# Mutations in a nanobody modelled against a DUF6984 family protein

The target is a DUF6984 family protein from Achromobacter, or possibly one domain of it: MMRKLRAAEIGFLKKMIECSGCERKISWPLEDLLVEEMDDGDMGSLSFVSEKSCRALGEDIAKTEFFDKDGILVLVTLSLDNYGDLFEMDVWKTDFSRLIAFPIV

The starting binder is a nanobody of 118 residues: QVQLVQSGGGLVQAGGSLRLSCAASVRDFSGYSFGWYRQAPGKQRELVADISSRGTTFYADSGKGRFTISRDNAKNTVYLQMNRLKPEDTAVYYCHARRKFSREDMAWGQGTQVTVSS

Predicted structure:
Amino acid sequence: MMRKLRAAEIGFLKKMIECSGCERKISWPLEDLLVEEMDDGDMGSLSFVSEKSCRALGEDIAKTEFFDKDGILVLVTLSLDNYGDLFEMDVWKTDFSRLIAFPIV
Amino acid sequence: QVQLVQSGGGLVQAGGSLRLSCAASVRDFSGYSFGWYRQAPGKQRELVADISSRGTTFYADSGKGRFTISRDNAKNTVYLQMNRLKPEDTAVYYCHARRKFSREDMAWGQGTQVTVSS
Repeated sequence: MMRKLRAAEIGFLKKMIECSGCERKISWPLEDLLVEEMDDGDMGSLSFVSEKSCRALGEDIAKTEFFDKDGILVLVTLSLDNYGDLFEMDVWKTDFSRLIAFPIV
Repeated sequence: QVQLVQSGGGLVQAGGSLRLSCAASVRDFSGYSFGWYRQAPGKQRELVADISSRGTTFYADSGKGRFTISRDNAKNTVYLQMNRLKPEDTAVYYCHARRKFSREDMAWGQGTQVTVSS
């Protein structure tokens, strides 16, 4: 189920990319990207859609952590594919429960 | 199906060091992320450290600066190096494996006791 990023996701991703210093690597406007929600138990993980063939996971370019509204630590990693395009935002809530909300930025 | 076998715990004096090991029986070890969790008596299990399939690490505040998570993909093993141990670190430590985006591929190790005497 492809969709565009939600406003909260865009704000969160912009902050992640800004804090990592990797703005130069991410030239695409986030509002134009398509994503799919991952089957991760509603933790909020996203895969970024691409038309390029033979995509593979490349490097992690940013990481952050935050406490969800229930006080549980959440780990977030952003990775590129082998073409240098956004590939995945991996969200891991450390008590294995669903994400309540991304933090407001 | 993932099986995790832990080793390396025990009794140590405060200020000492221990290295925990977690050997994974999997075909695609490099596709897994791993975490070390701990549970002290009367407390909930909490994250200590996490390492992604690409080697990106996270550390909970309780062990930050003292604990190091690492992985050896050739040996299918994850480690937790614990330095400058405190009595507050006394707990059962569990390794946890997860495959990105697959809840059925999660597994826990059997647990290992770490006891830090004052």

Numbering is sequential along each chain and follows no antibody scheme. Every structure and effect described here comes from computed models and their comparison, not from measurement.

## The site

The site lies mostly on strands. Target L75 and W92, with the loop residues T94 and F96, form a largely nonpolar patch, met by binder Y37, L47, D50, H96, R98 and W108. The binder's CDR2 also reaches target D60 and K63, while CDR3 faces the acidic target residues E88 and D90 and a loop bearing D39 and D40.

Each candidate is built on the running best, initially the starting binder, and compared with it.

## R103E

Here R103E lowers predicted binding sharply. Binder R103, in CDR3, lies against target D40 and G41, whereas the glutamate variant cannot be placed with confidence. Repulsion from the acidic loop is a plausible cause.

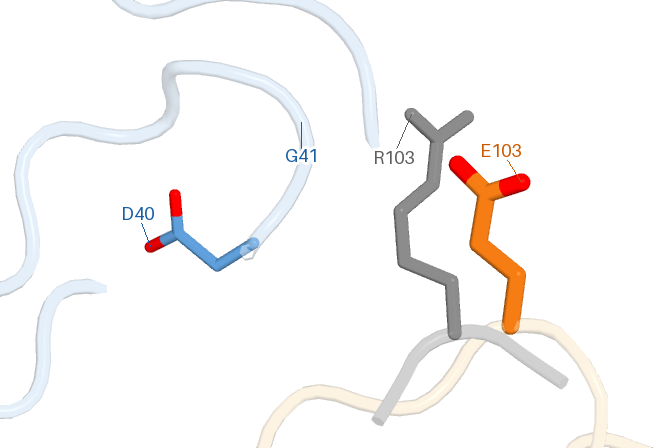
R103E beside target D40 and G41, with the old side chain gray, the new one orange and target residues blue. Each close-up shows one of several predicted models, with close polar atoms joined by dashes; only those that persist from model to model count as bonds in the text.

## D50V

Predicted binding to the target, given D50V, rises. The CDR2 aspartate touches target L75; valine touches both L75 and W92. Binder S33 also gains contact with W92, and binder Y37 adds a hydrogen bond to the backbone of target T94, though some other packing is lost. This patch probably prefers hydrocarbon to a partly buried charge. D50V is carried forward.

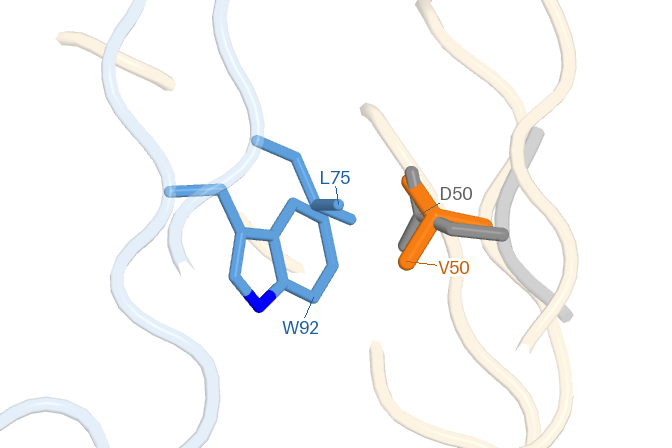
D50V with target L75 and W92.

## R103P

With R103P, the modelled affinity stays about where it was. Proline rests on target D39 and D40 instead of D40 and G41, which suggests that a positive charge is dispensable here. The running best retains R103.

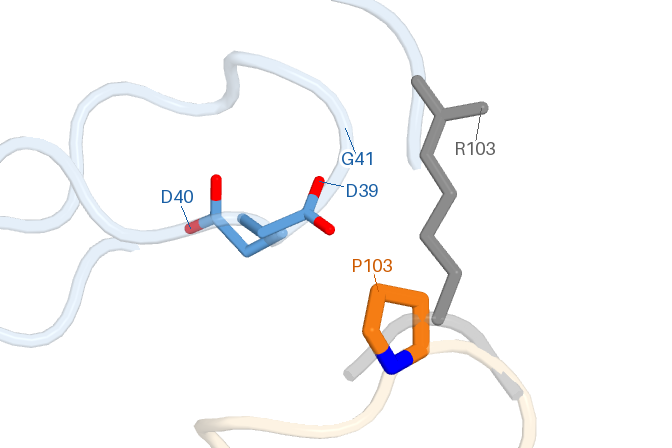
R103P with target D39, D40 and G41.

## S33D

The S33D variant is expected to lose much of its affinity. This CDR1 position still touches target W92, but the binder shifts, losing the hydrogen bonds from its Y37 to target W92 and its S52 to target D60. Binder V50 also leaves target L75. A carboxylate probably sits poorly beside the indole ring and target D90.

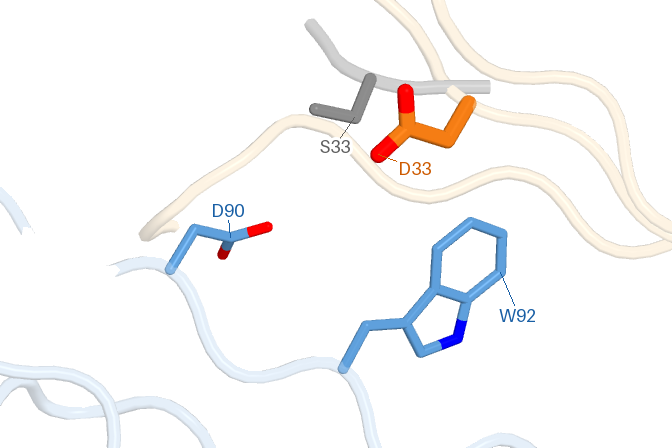
S33D with target D90 and W92.

## Y59S

Under Y59S, interaction with the target is predicted to be strongly disfavoured. Neither residue at this CDR2 position makes a lasting target contact, yet binder Y37, S52 and F58 lose interactions with target T94, D60 and K63, respectively. The tyrosine may brace the binding surface from within the nanobody.

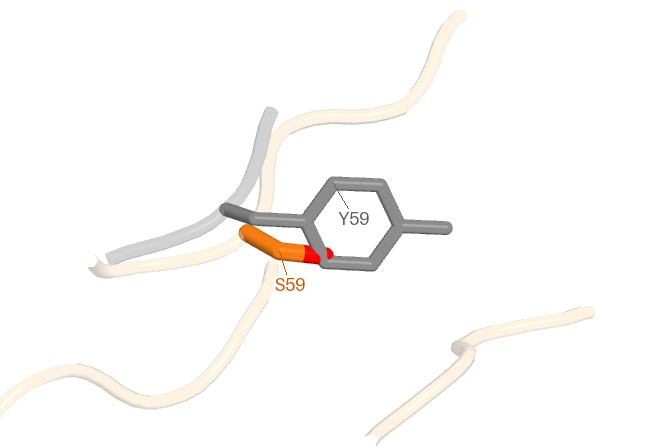
Y59S, with no target residue near enough to draw.

## T56L and R103L

Here T56L and R103L together lower computed binding greatly. Binder L56 still lies against target D60 and K63 but cannot make threonine's hydrogen bond to D60, while binder L103 keeps target D40 and loses G41. The missing hydroxyl may matter, but the two effects cannot be separated.

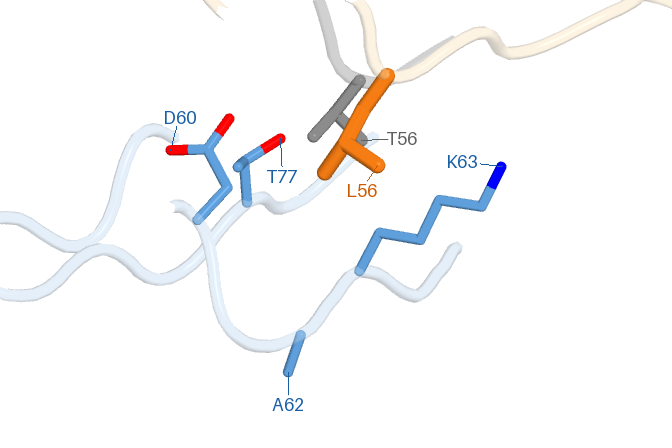
T56L with target D60, A62, K63 and T77.

## H96A

Modelled binding, given H96A, drops steeply. The CDR3 histidine spans target W92 and F96, whereas alanine reaches only F96. Despite new contacts elsewhere, binder Y37 loses its hydrogen bond to W92 and its packing against F96. Alanine seems too small to support this aromatic cluster.

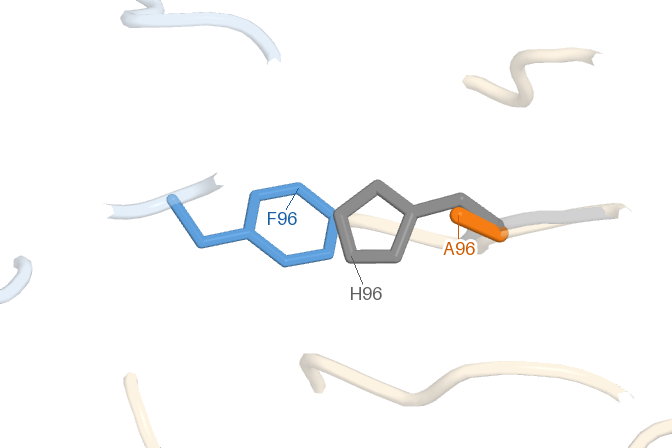
H96A with target F96, the old binder superimposed on the new pose.

## V50M and F101G

With V50M and F101G, the predicted affinity rises. Methionine keeps valine's partners, target L75 and W92. In CDR3, the ring that lay on target M38 is gone, glycine only grazes M38 and D39, and binder R103 gains contact with D39. Better filling of the patch or a freer loop could be responsible, but neither mutation is tested alone. Both are carried forward.

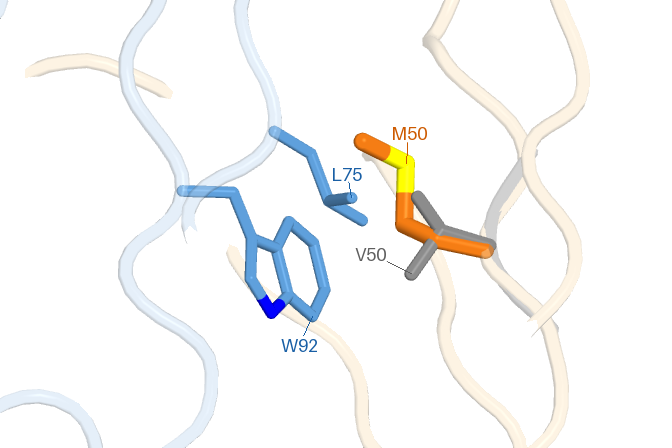
V50M with target L75 and W92.

## R98Y

The R98Y variant is predicted to lose a great deal of affinity. In the running best, binder R98 lies across target W92 and F96; tyrosine keeps only W92. The flexible, cationic arginine may suit these rings, and nearby target D40, better than a rigid phenol does.

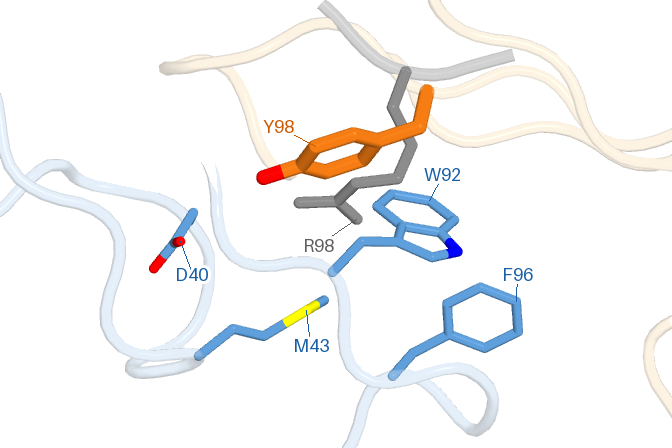
R98Y with target D40, M43, W92 and F96.

## R103K

Under R103K, the computed interaction is essentially unaffected. Lysine keeps the charge and the contact with target D40, and its backbone hydrogen-bonds to that of target D39. The exchange appears even, and R103 stays.

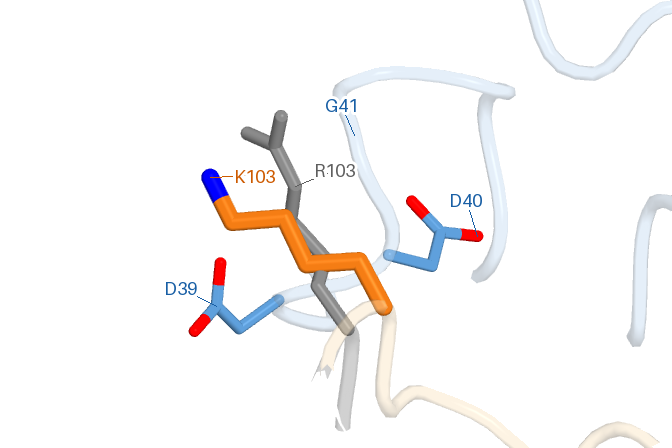
R103K with target D39, D40 and G41.

## S52K

Here S52K keeps predicted binding about steady. This CDR2 position trades a hydrogen bond to target D60 for contact with target T77 and a salt bridge to D90. Gain and loss may cancel, and the mutation is not adopted.

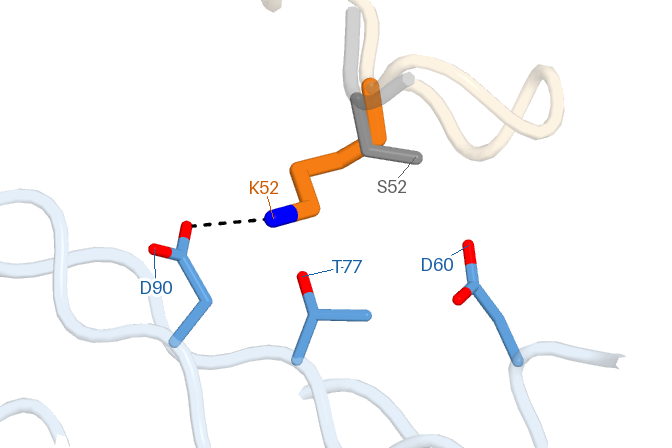
S52K with target D60, T77 and D90.

## S52R

Binding to the target, given S52R, is predicted to rise. Serine bonds only to target D60, whereas arginine forms salt bridges with both D60 and D90 and rests against T77. Binder R54 loses contacts with target G58 and D60. Reaching T77 without releasing D60 may be what distinguishes arginine from lysine. S52R is carried forward.

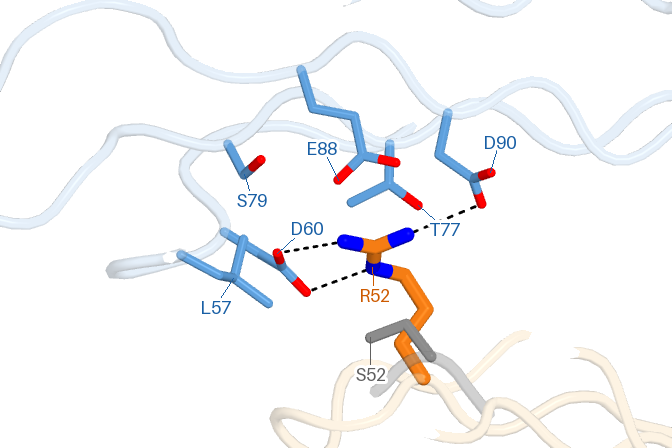
S52R amid target residues including D60, T77 and D90.

## F58Y

With F58Y, the modelled affinity falls. The CDR2 ring still meets target K63 and L75, and the new hydroxyl hydrogen-bonds to target T77 and the backbone of V76. These contacts do not explain the loss, though stripping water from the hydroxyl may cost more than its bonds repay.

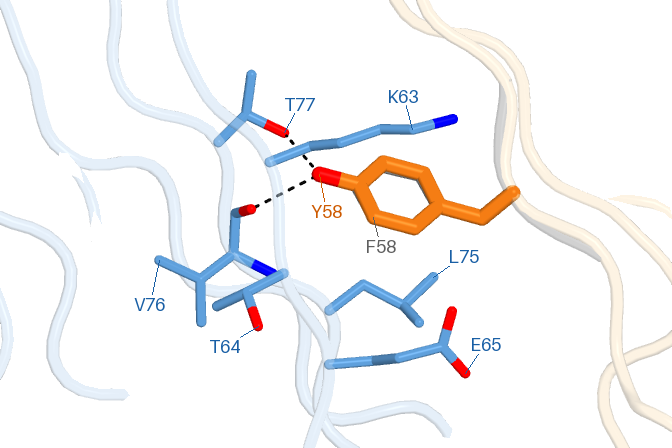
F58Y amid target residues including K63, L75, V76 and T77.

## T56Y

The T56Y variant is expected to lose affinity. Tyrosine spreads along the target from D60 to K63, but its hydrogen bond goes to the backbone of D60 instead of the side chain, and binder R52 no longer packs against that residue. The ring may crowd an arrangement that threonine fits.

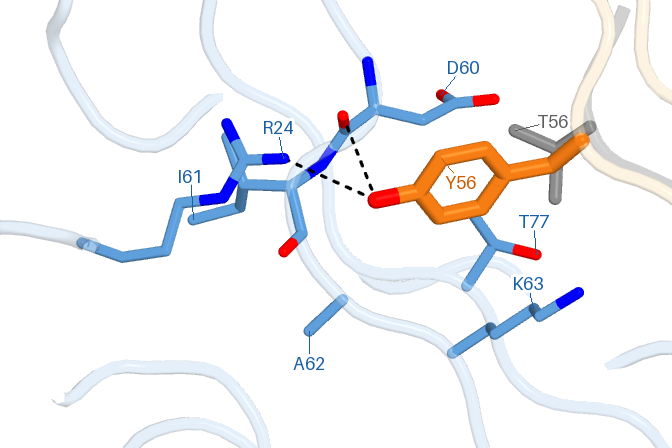
T56Y amid target residues including D60, I61, A62 and K63.

## H96I

Under H96I, the predicted interaction is little changed. Isoleucine touches both target W92 and F96, as histidine does and alanine does not. Sufficient bulk therefore seems more important than the imidazole itself. The running best keeps H96.

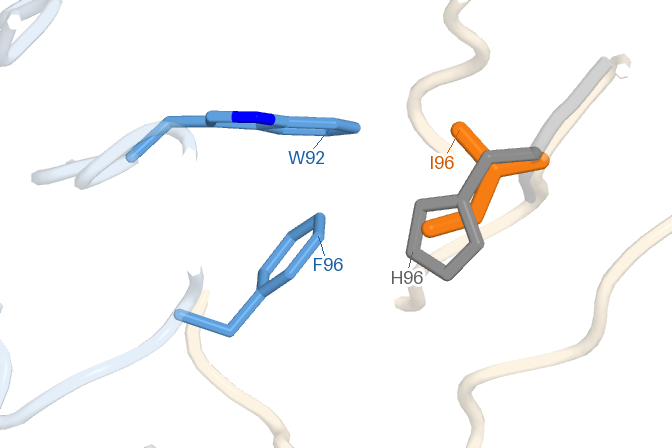
H96I with target W92 and F96.

## R52T

Here R52T holds computed binding roughly level. Threonine gives up the salt bridges but hydrogen-bonds to target D60 and touches T77, while binder R54 regains target G58 and D60. The bridges thus appear replaceable, with contact to both D60 and T77 the shared feature. R52 remains.

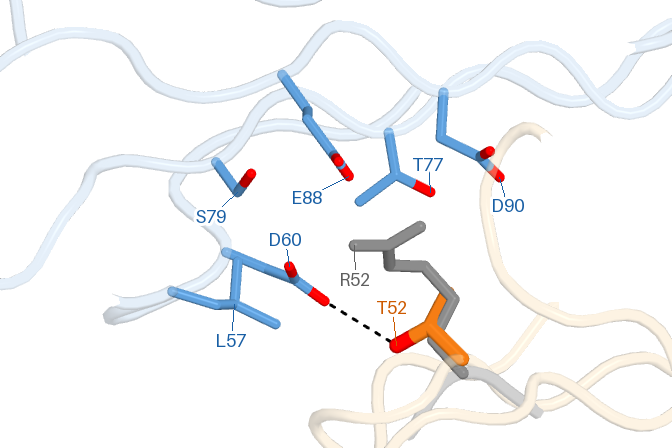
R52T amid target residues including D60, T77 and D90.

## S33W

Predicted binding, given S33W, drops. Tryptophan adds target D90 to serine's contact with W92, but binder R52 and T56 both lose packing against target D60. The large ring may disturb the neighbouring CDR2.

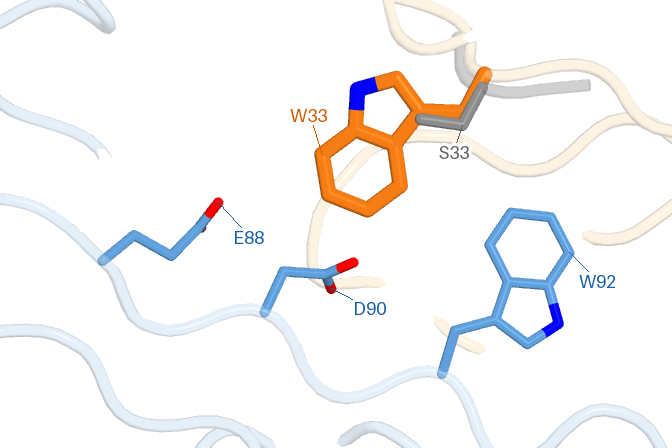
S33W with target E88, D90 and W92.

## The resulting design

The best design overall carries D50M, S52R and F101G, and is predicted to bind far better than the starting binder, through a confidently modelled interface.

Its sequence is: QVQLVQSGGGLVQAGGSLRLSCAASVRDFSGYSFGWYRQAPGKQRELVAMIRSRGTTFYADSGKGRFTISRDNAKNTVYLQMNRLKPEDTAVYYCHARRKGSREDMAWGQGTQVTVSS

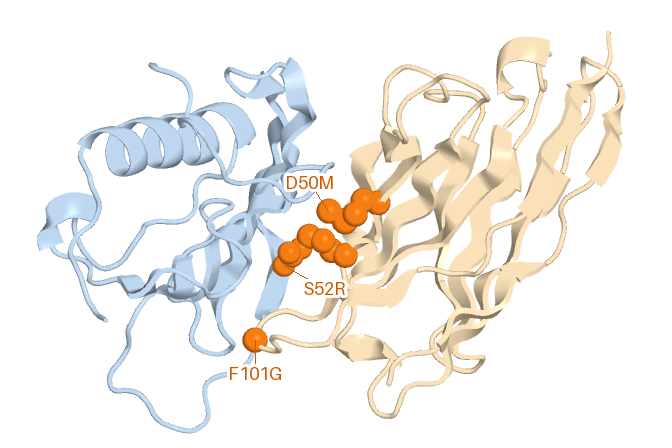
The whole final complex, with the target pale blue, the binder pale orange and side chains that differ from the start as orange spheres.

## What this target wants from a binder

The predictions favour close packing over target L75, W92 and F96. Binder position 50 suits a nonpolar side chain such as valine or methionine, and position 96 needs the bulk of histidine or isoleucine. R98 and F58 each fare better than tyrosine. Framework residues Y37, L47 and W108 complete this surface, though none is varied.

Around target D60, T77 and D90, the predictions favour hydrogen-bond donors that engage D60: arginine or threonine at binder position 52, and threonine at 56. Beside the acidic loop, binder position 103 accepts arginine, lysine or proline, and glycine serves at 101, at least alongside M50.

The models argue against acidic residues at binder positions 33, 50 and 103, large rings at 33 and 56, and shrinking H96 to alanine or Y59 to serine. Additional contacts alone do not ensure stronger predicted binding, and even a residue with no steady target contact can be worth preserving.